Engineer: The target is a Bacillales protein with the N-terminal domain of a PadR transcription regulator. The site is a mostly helical surface, and the binder is an antibody Fv.

Target: MGNSKNEHSKDKVYVCSASAPKNLLIPCVLLLLRRMSNYGYQIVHDLVEFGFSSIDPGYVYRILRQLESEKFVQSRWEVSSGGPPKRMYSITDVGNEYLDTWSQALEKYQYTLKRFFSMYERLLFSSTENKK

Starting Fv: VH: EVQLQESGPSLVKPSQTLSLTCSVTGDSLYYNRFSWIRKFPGNKLEYMGYIRFDDGTFYHPSLKSRISITRDTSKNQYYLQLNSVTTEDTATYYCASLYVRVWGAGTTVTVSS VL: DIVLTQSPATLSVTPGDSVSLSCRASQSINSVLHWYQQKSHESPRLLIKYTRLRVSGIPSRFSGSGSGTDFTLSINSVETEDFGMYFCQQFFLQPPTFGGGTKLEIK

Modelled complex:
Amino acid sequence: MGNSKNEHSKDKVYVCSASAPKNLLIPCVLLLLRRMSNYGYQIVHDLVEFGFSSIDPGYVYRILRQLESEKFVQSRWEVSSGGPPKRMYSITDVGNEYLDTWSQALEKYQYTLKRFFSMYERLLFSSTENKK
Amino acid sequence: EVQLQESGPSLVKPSQTLSLTCSVTGDSLYYNRFSWIRKFPGNKLEYMGYIRFDDGTFYHPSLKSRISITRDTSKNQYYLQLNSVTTEDTATYYCASLYVRVWGAGTTVTVSS
Amino acid sequence: DIVLTQSPATLSVTPGDSVSLSCRASQSINSVLHWYQQKSHESPRLLIKYTRLRVSGIPSRFSGSGSGTDFTLSINSVETEDFGMYFCQQFFLQPPTFGGGTKLEIK
């Protein structure tokens, strides 16, 4: 039974840098698809709405393929008269349920982050405060 | 396993403020959005608004000038305040948890002189 | 606001009949539509979420279908405990809105 985690041997950068977890793209992709079905290239473009500093399009397409294999997303090819076929992605009903699970988890993270910055700022400035 | 229970007066006079309390057990207020919904005589339902864990609120535009939804995390309670009521505010008032989609039993409020 | 129009307003049926309840949205709500049951003197109970996902514990005779603007709740072989009010609700855009309801009553 192979139990090496697929793909994460390729991401040594995470070990060496303080960067946001890439799994935050999953709920953002699902949310964009709840708003409207769309093409992969447009989803990559629209992800800038969430303030990510850079977005690897290949990683987004990998996320879309993973979401589709798990039935959270479905797709179909659309033929256009003026260019190559494009793949249209849509959120599924179970995908909408999964997004709600993410929304609840992200609210917990928001609370945790609020507490983190409250403590960080207090400690940063506490050495300038009057000490008992 | 969220349980919600509304409480407050059953009779309010016109022009007064309606104040209701929702007591929550089972889950933490931190992880859910809690909302107020009312059912008028004649079975019409109206979504009044909700409050988030960070105290951000949404209010139905028709109510925005006179509604306030607040919470007290130490008591696991959240509150509805509706100012300047009229007889048209007579309804059964429910609190509900959005993500669990569980509703309280409801409390009937009559606005009458 | 997104208007949900439920029809018919009342369905009178005999236990064992199969029925379909309609909910039509004034604009596309991308399948973000939920169905509730409310019996007399009870709070609403969620039956179906996101058009077709049956909530745990809801009998399999309840099913949902539709997309875009047209949605249906189906009850195969109505049982006596199924009589009551049925509401659809959208959570696609603010403000969330409800349909006017369909009353399912014994013939």

Analyst: The structures are computed rather than measured, and whether a swap strengthens, weakens or maintains binding is likewise judged computationally. Numbering runs sequentially along each chain. The light chain initially faces target Arg34, Arg35 and the stretch from Asp93 to Asp100, while the heavy chain continues along that helix past Glu107.

Engineer: Calling the best design so far the baseline, what about light arginine 52 to methionine with light phenylalanine 92 to glutamine?

Analyst: The arginine rests against target Asp93, and the phenylalanine against Arg35. The calculation disfavors the pair, so the baseline stays. Met52 still meets Asp93, and Gln92 hydrogen bonds to the backbone of target Arg34 and Arg35. Those bonds may not repay the lost aromatic packing, but either swap could be responsible.

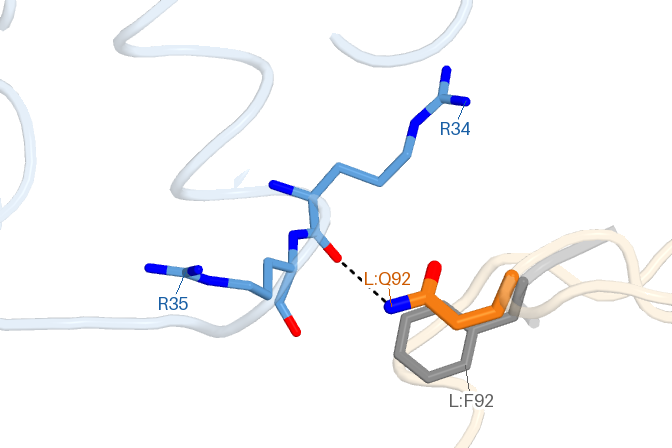
Light phenylalanine 92 to glutamine beside target Arg34 and Arg35, with the old side chain gray, the new one orange and target residues blue. In every panel, a dashed line is a polar contact in that particular model; the text follows the consensus of the predictions, so the two can differ.

Engineer: And light arginine 52 to serine alone?

Analyst: This again replaces the side chain lying against target Asp93. It is computed to be favorable and becomes the baseline. Ser52 hydrogen bonds to Asp93, while light Tyr50 trades its contacts with target Arg34 for packing against Glu97. A short hydroxyl probably suits this carboxylate better than a long chain that merely leans on it.

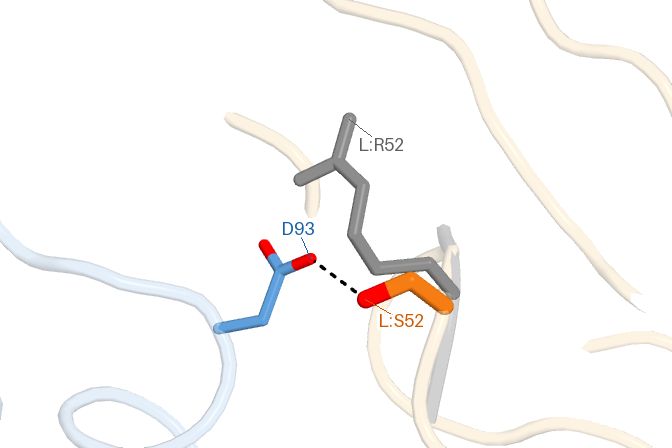
Light arginine 52 to serine beside target Asp93.

Engineer: What about light tyrosine 50 to tryptophan with light leucine 53 to aspartate?

Analyst: Tyr50 lies against target Asp93, Asn96 and Glu97 and hydrogen bonds to Asp100. Leu53 covers target Asp93, Val94 and Glu97. The variant is strongly disfavored and cannot be placed reliably. Tryptophan lacks the hydroxyl, and aspartate would bring negative charge to an acidic patch, so both are plausible causes.

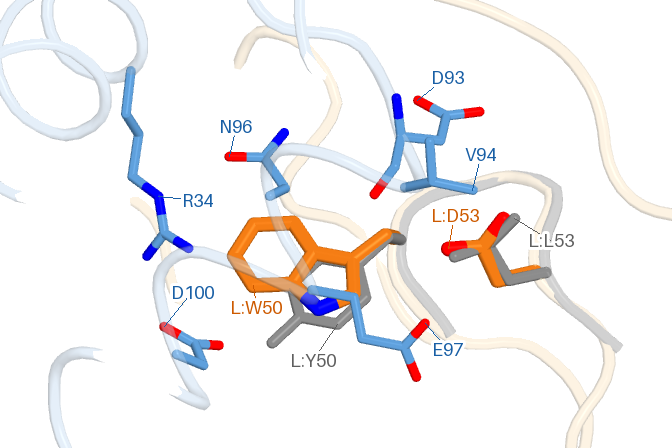
Light tyrosine 50 to tryptophan and leucine 53 to aspartate, overlaid on the earlier pose near target Asp93, Glu97 and Asp100.

Engineer: How about light serine 31 to alanine with light tyrosine 50 to arginine?

Analyst: Ser31 only grazes target Asp93 and Asn96, while Tyr50 supplies the bond to Asp100. This is computed to be very unfavorable, with no trustworthy binding geometry. Arginine might seem a match for an acidic surface, but charge perhaps cannot replace the ring's fit.

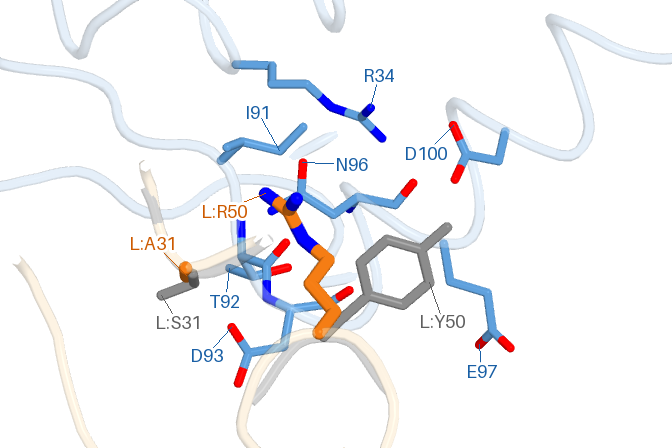
Light tyrosine 50 to arginine and serine 31 to alanine, overlaid on the earlier pose near target Asp93, Asn96 and Asp100.

Engineer: Suppose the light chain takes asparagine 30 to aspartate, leucine 53 to tyrosine and phenylalanine 92 to leucine?

Analyst: Asn30 hydrogen bonds to the backbone of target Arg34 and Arg35, and through its own backbone to Asn96. Leu53 covers the patch around target Val94, and Phe92 now rests on Arg34. The calculation heavily disfavors the trio, leaving its placement uncertain. Aspartate loses asparagine's side-chain donor and tyrosine may crowd the helix, though neither effect is isolated.

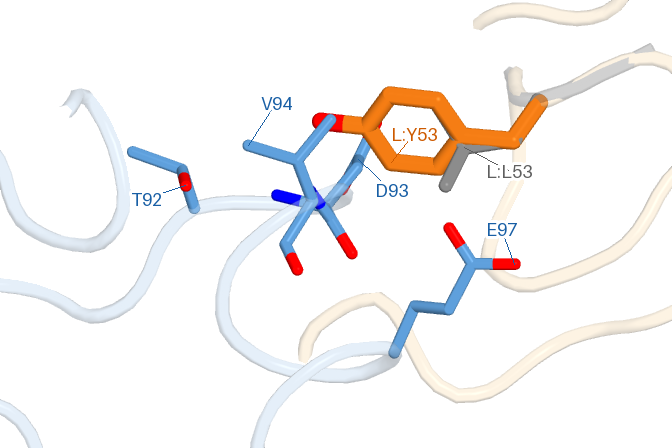
Light leucine 53 to tyrosine, overlaid on the earlier pose near target Asp93, Val94 and Glu97.

Engineer: What of heavy arginine 33 to lysine, heavy aspartate 54 to glycine and light lysine 49 to proline?

Analyst: Arg33 forms a salt bridge with target Glu107, and Lys49, a framework residue, forms one with Glu97. Asp54 brushes target Lys114. The combination is strongly disfavored. Lys33 keeps its bridge, but Gly54 and Pro49 make no lasting contact. Losing the Glu97 bridge is a likely cost, and proline may also distort the backbone beside light Tyr50.

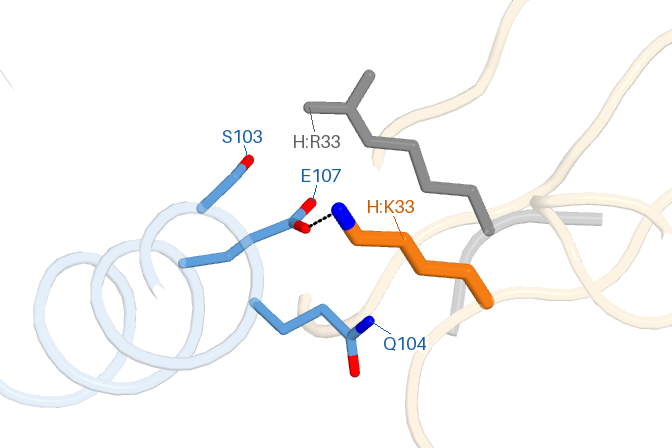
Heavy arginine 33 to lysine beside target Ser103, Gln104 and Glu107.

Engineer: And heavy tyrosine 99 to tryptophan, light asparagine 30 to tyrosine and light tyrosine 50 to asparagine?

Analyst: Tyr99 hydrogen bonds to target Ser103 and leans on Gln104. Asn30 holds the target backbone around Arg34, and Tyr50 reaches Asp100. The computed result is very unfavorable, with no dependable pose to explain it. Disturbing several hydrogen-bonding residues together may be too much.

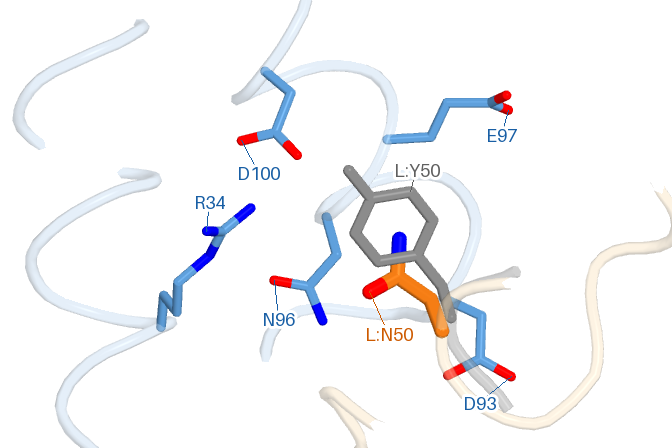
Light tyrosine 50 to asparagine, overlaid on the earlier pose near target Asp93, Asn96, Glu97 and Asp100.

Engineer: How does light serine 52 to glycine fare with light leucine 53 to phenylalanine?

Analyst: Ser52 bonds to target Asp93, and Leu53 sits alongside, over Val94. The calculation sharply disfavors this variant and finds no convincing placement. Glycine removes the hydroxyl and may loosen the loop just as its neighbor grows bulkier.

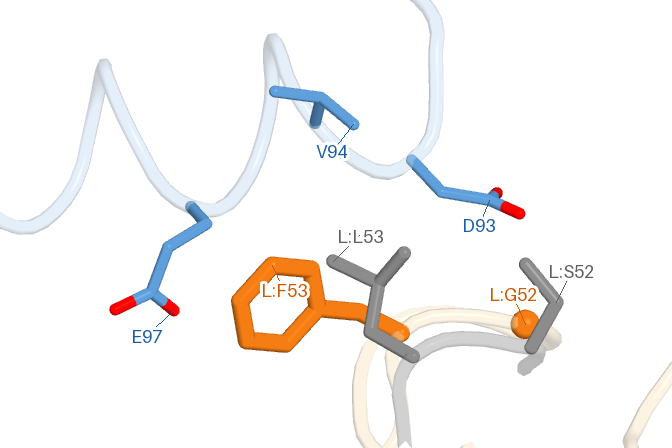
Light leucine 53 to phenylalanine and serine 52 to glycine beside target Asp93, Val94 and Glu97.

Engineer: What about heavy phenylalanine 53 to leucine with heavy aspartate 54 to threonine?

Analyst: Phe53 lies against target Glu107 and Tyr111, while Asp54 hardly reaches Lys114. The pair is favored by the calculation and carried forward. Leu53 nestles against target Glu107 and Lys108, and its backbone bonds to Glu107. Thr54 meets target Gln110 and Tyr111, and its backbone bonds to Lys114. Together they seem to seat the loop better against the helix.

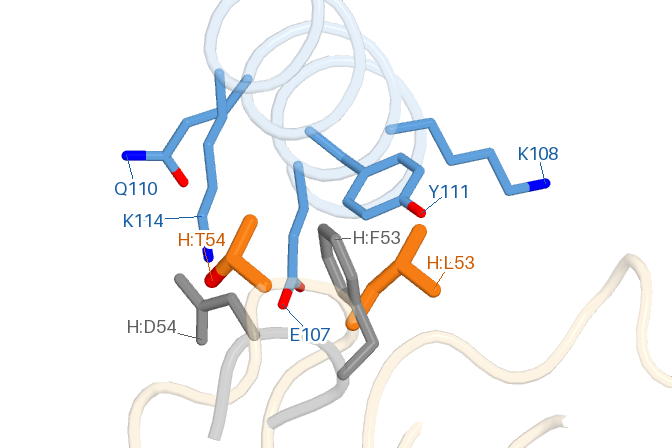
Heavy phenylalanine 53 to leucine and aspartate 54 to threonine beside target Glu107, Lys108, Gln110, Tyr111 and Lys114.

Engineer: And heavy arginine 33 to valine with light tyrosine 50 to leucine?

Analyst: Arg33 now both bridges to and rests against target Glu107, and Tyr50 still bonds to Asp100. This is computed to be highly unfavorable, and the binding geometry is unresolved. Neither hydrocarbon side chain can hydrogen bond to a carboxylate, which would be expected to weaken both halves of the interface.

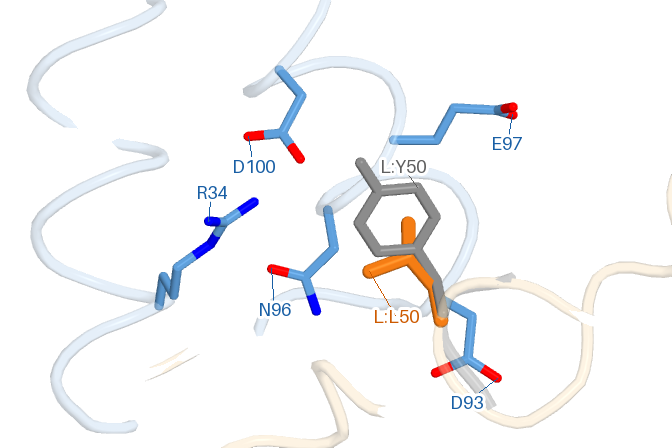
Light tyrosine 50 to leucine, overlaid on the earlier pose near target Asp93, Asn96, Glu97 and Asp100.

Engineer: What happens with heavy leucine 53 to isoleucine, heavy tyrosine 99 to arginine and light leucine 53 to phenylalanine?

Analyst: On the target, heavy Leu53 touches Glu107 and Lys108, heavy Tyr99 engages Ser103 and Gln104, and light Leu53 covers the Val94 patch. The calculation strongly disfavors the set. Ile53 loses Lys108 and Arg99 loses the Ser103 bond, while light Phe53 keeps leucine's partners. The heavy-chain losses may matter, but light-chain contacts elsewhere slip too.

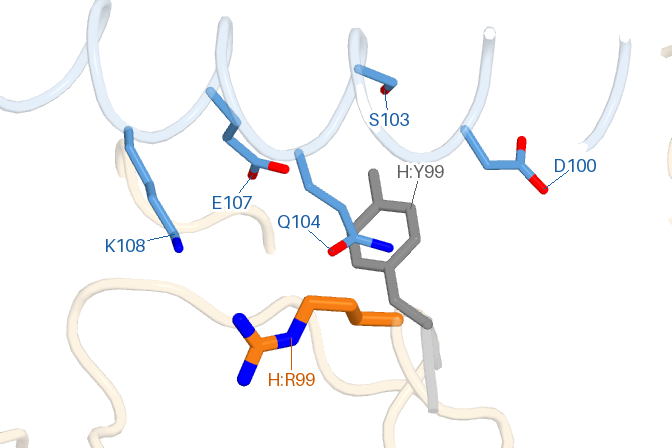
Heavy tyrosine 99 to arginine beside target Ser103, Gln104 and Glu107.

Engineer: How about heavy tyrosine 30 to phenylalanine with light serine 31 to asparagine?

Analyst: In this baseline Tyr30 has no persistent target contact, and Ser31 skims target Asp93 and Asn96. The swaps are computed to be favorable, and both join the baseline. Asn31 hydrogen bonds to Asp93, while Phe30 stays disengaged. Asparagine's longer reach is a plausible reason, although the two effects are not separated.

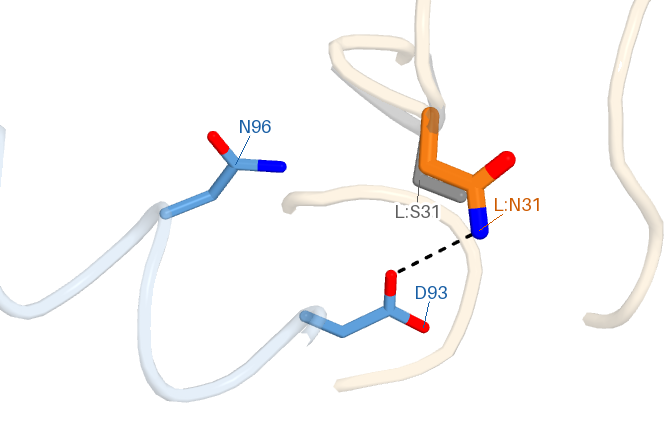
Light serine 31 to asparagine beside target Asp93 and Asn96.

Engineer: Suppose the heavy chain takes tyrosine 31 to serine, threonine 54 to serine and leucine 98 to phenylalanine?

Analyst: Tyr31 grazes target Gln104, and Leu98 has no regular target partner. Thr54 meets target Gln110 and Tyr111 and bonds to Lys114. The calculation favors this variant, making it the baseline. Ser54 keeps the backbone bond but sheds the packing, Ser31 remains marginal, and Phe98 gains no stable contact. The contacts do not explain the improvement.

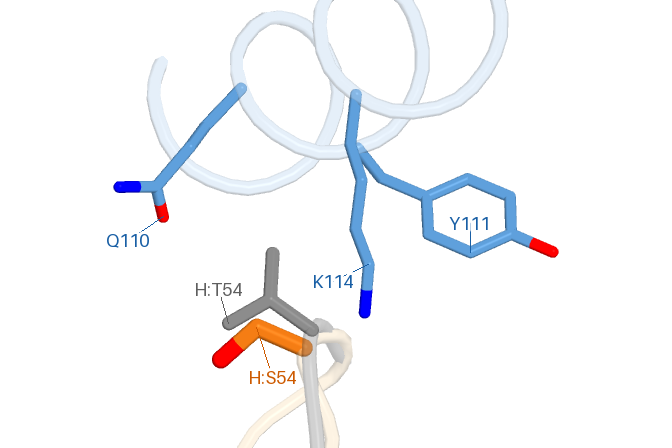
Heavy threonine 54 to serine beside target Gln110, Tyr111 and Lys114.

Engineer: And heavy serine 31 to asparagine with heavy leucine 53 to glutamine?

Analyst: Ser31 just reaches target Gln104, while Leu53 lies against Glu107 and Lys108. The pair is computed to be unfavorable. Heavy Asn31 stays peripheral, and Gln53 keeps Glu107 but exchanges packing against Lys108 for a bond to its backbone. Leucine may better suit the nonpolar stems of those charged side chains, though the bonds of light Asn30 also shift.

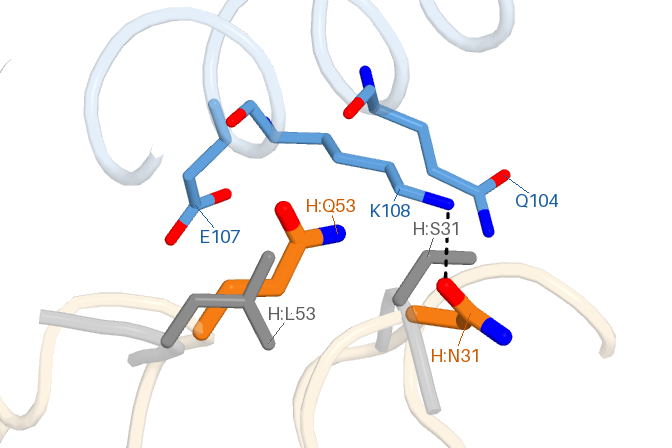
Heavy leucine 53 to glutamine and serine 31 to asparagine beside target Gln104, Glu107 and Lys108.

Engineer: What of heavy leucine 53 to alanine with heavy tyrosine 99 to leucine?

Analyst: Leu53 spans target Glu107 and Lys108. Tyr99 now hydrogen bonds to both target Ser103 and Glu107 and rests against Ser103 and Gln104. The calculation disfavors this by a wide margin. Ala53 no longer reaches Lys108, and Leu99 only lies against target Asp100. Lost packing and lost tyrosine bonds could both contribute.

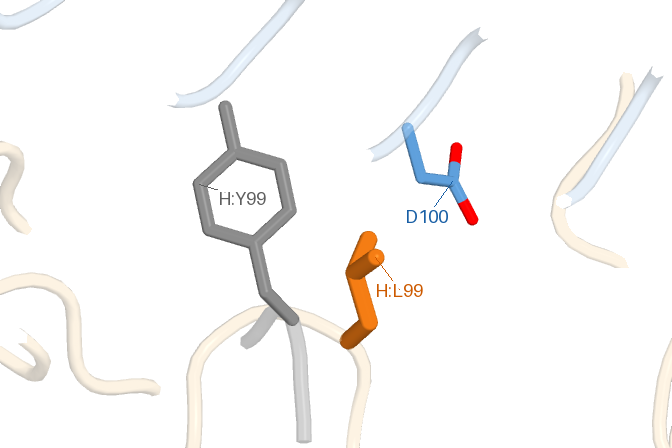
Heavy tyrosine 99 to leucine beside target Asp100, with the old binder overlaid on the new pose.

Engineer: And heavy tyrosine 99 to lysine alone?

Analyst: That replaces the same ring at target Ser103, Gln104 and Glu107. It is disfavored by the calculation. Lys99 finds no consistent partner despite the acidic residues nearby. Because this swap stands alone, it shows that tyrosine is preferred to lysine here, presumably for its combined ring and hydroxyl.

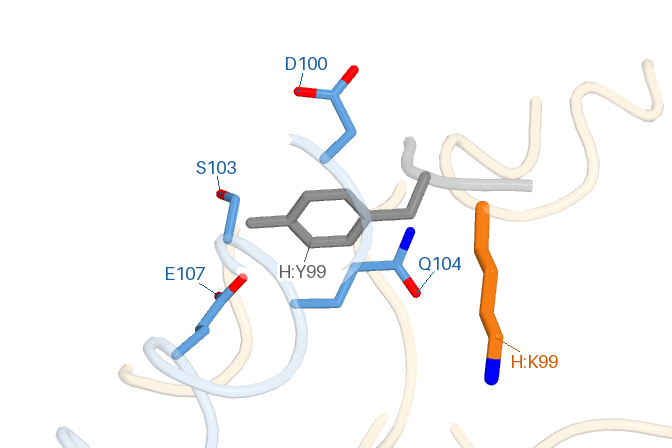
Heavy tyrosine 99 to lysine beside target Asp100, Ser103, Gln104 and Glu107.

Engineer: What about heavy arginine 33 to asparagine with light lysine 49 to histidine?

Analyst: These residues form the salt bridges to target Glu107 and Glu97, respectively. The variant is computed to be very unfavorable and has no reliable placement. Both replacements are shorter and largely uncharged, so they probably cannot sustain those bridges.

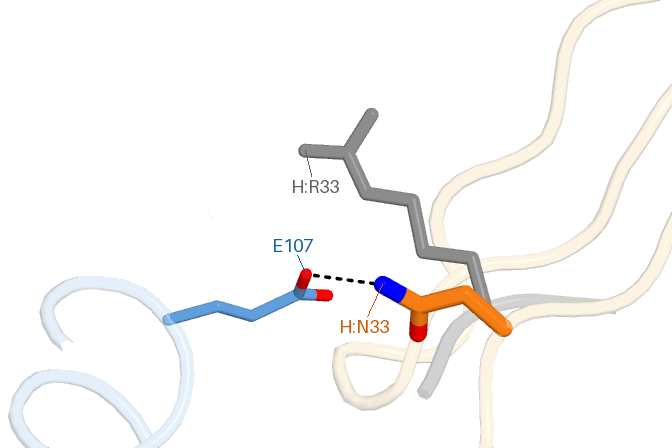
Heavy arginine 33 to asparagine beside target Glu107.

Engineer: Which design comes out best overall?

Analyst: The one carrying light Asn31 and Ser52 with heavy Phe30, Ser31, Leu53, Ser54 and Phe98. The calculation strongly favors it over the start, and its interface is predicted with confidence.

Its sequence: VH: EVQLQESGPSLVKPSQTLSLTCSVTGDSLFSNRFSWIRKFPGNKLEYMGYIRLSDGTFYHPSLKSRISITRDTSKNQYYLQLNSVTTEDTATYYCASFYVRVWGAGTTVTVSS VL: DIVLTQSPATLSVTPGDSVSLSCRASQSINNVLHWYQQKSHESPRLLIKYTSLRVSGIPSRFSGSGSGTDFTLSINSVETEDFGMYFCQQFFLQPPTFGGGTKLEIK

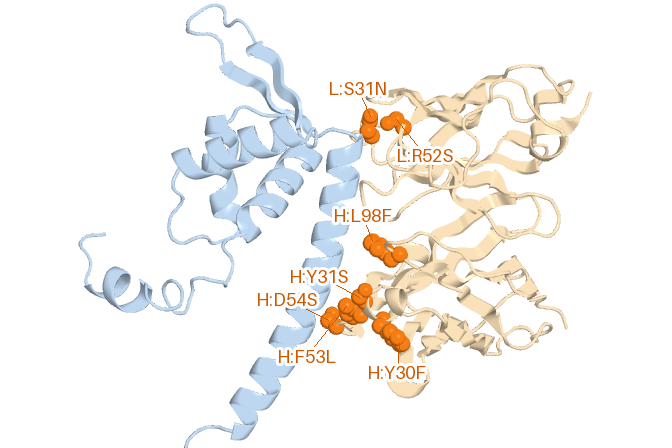
The whole final complex, with the target pale blue, the binder pale orange and side chains that differ from the start as orange spheres.

Engineer: So what does this target want from a binder?

Analyst: The predictions favor a partner for each acidic residue along the contacted helix face. Positive side chains at heavy Arg33, heavy Arg101 and light Lys49 pair with target Glu107, Asp100 and Glu97, respectively, though no variant tests Arg101. Small neutral donors at light Asn31 and Ser52 serve target Asp93.

They also favor tyrosines that both pack and hydrogen bond: light Tyr50 at target Asp100, and heavy Tyr99 at target Ser103 and Glu107. Leucine suits position 53 of each chain, and a small neutral residue at heavy 54 accompanies a backbone bond to target Lys114. Light Asn30, Val32 and Phe92 hold the edge around target Arg34.

The calculations argue against replacing either tyrosine, even with a positive residue, removing the salt bridges, or putting an acidic or aromatic side chain at light 53. Most of those warnings come from combined swaps, so they apply more firmly to the combinations than to any single position.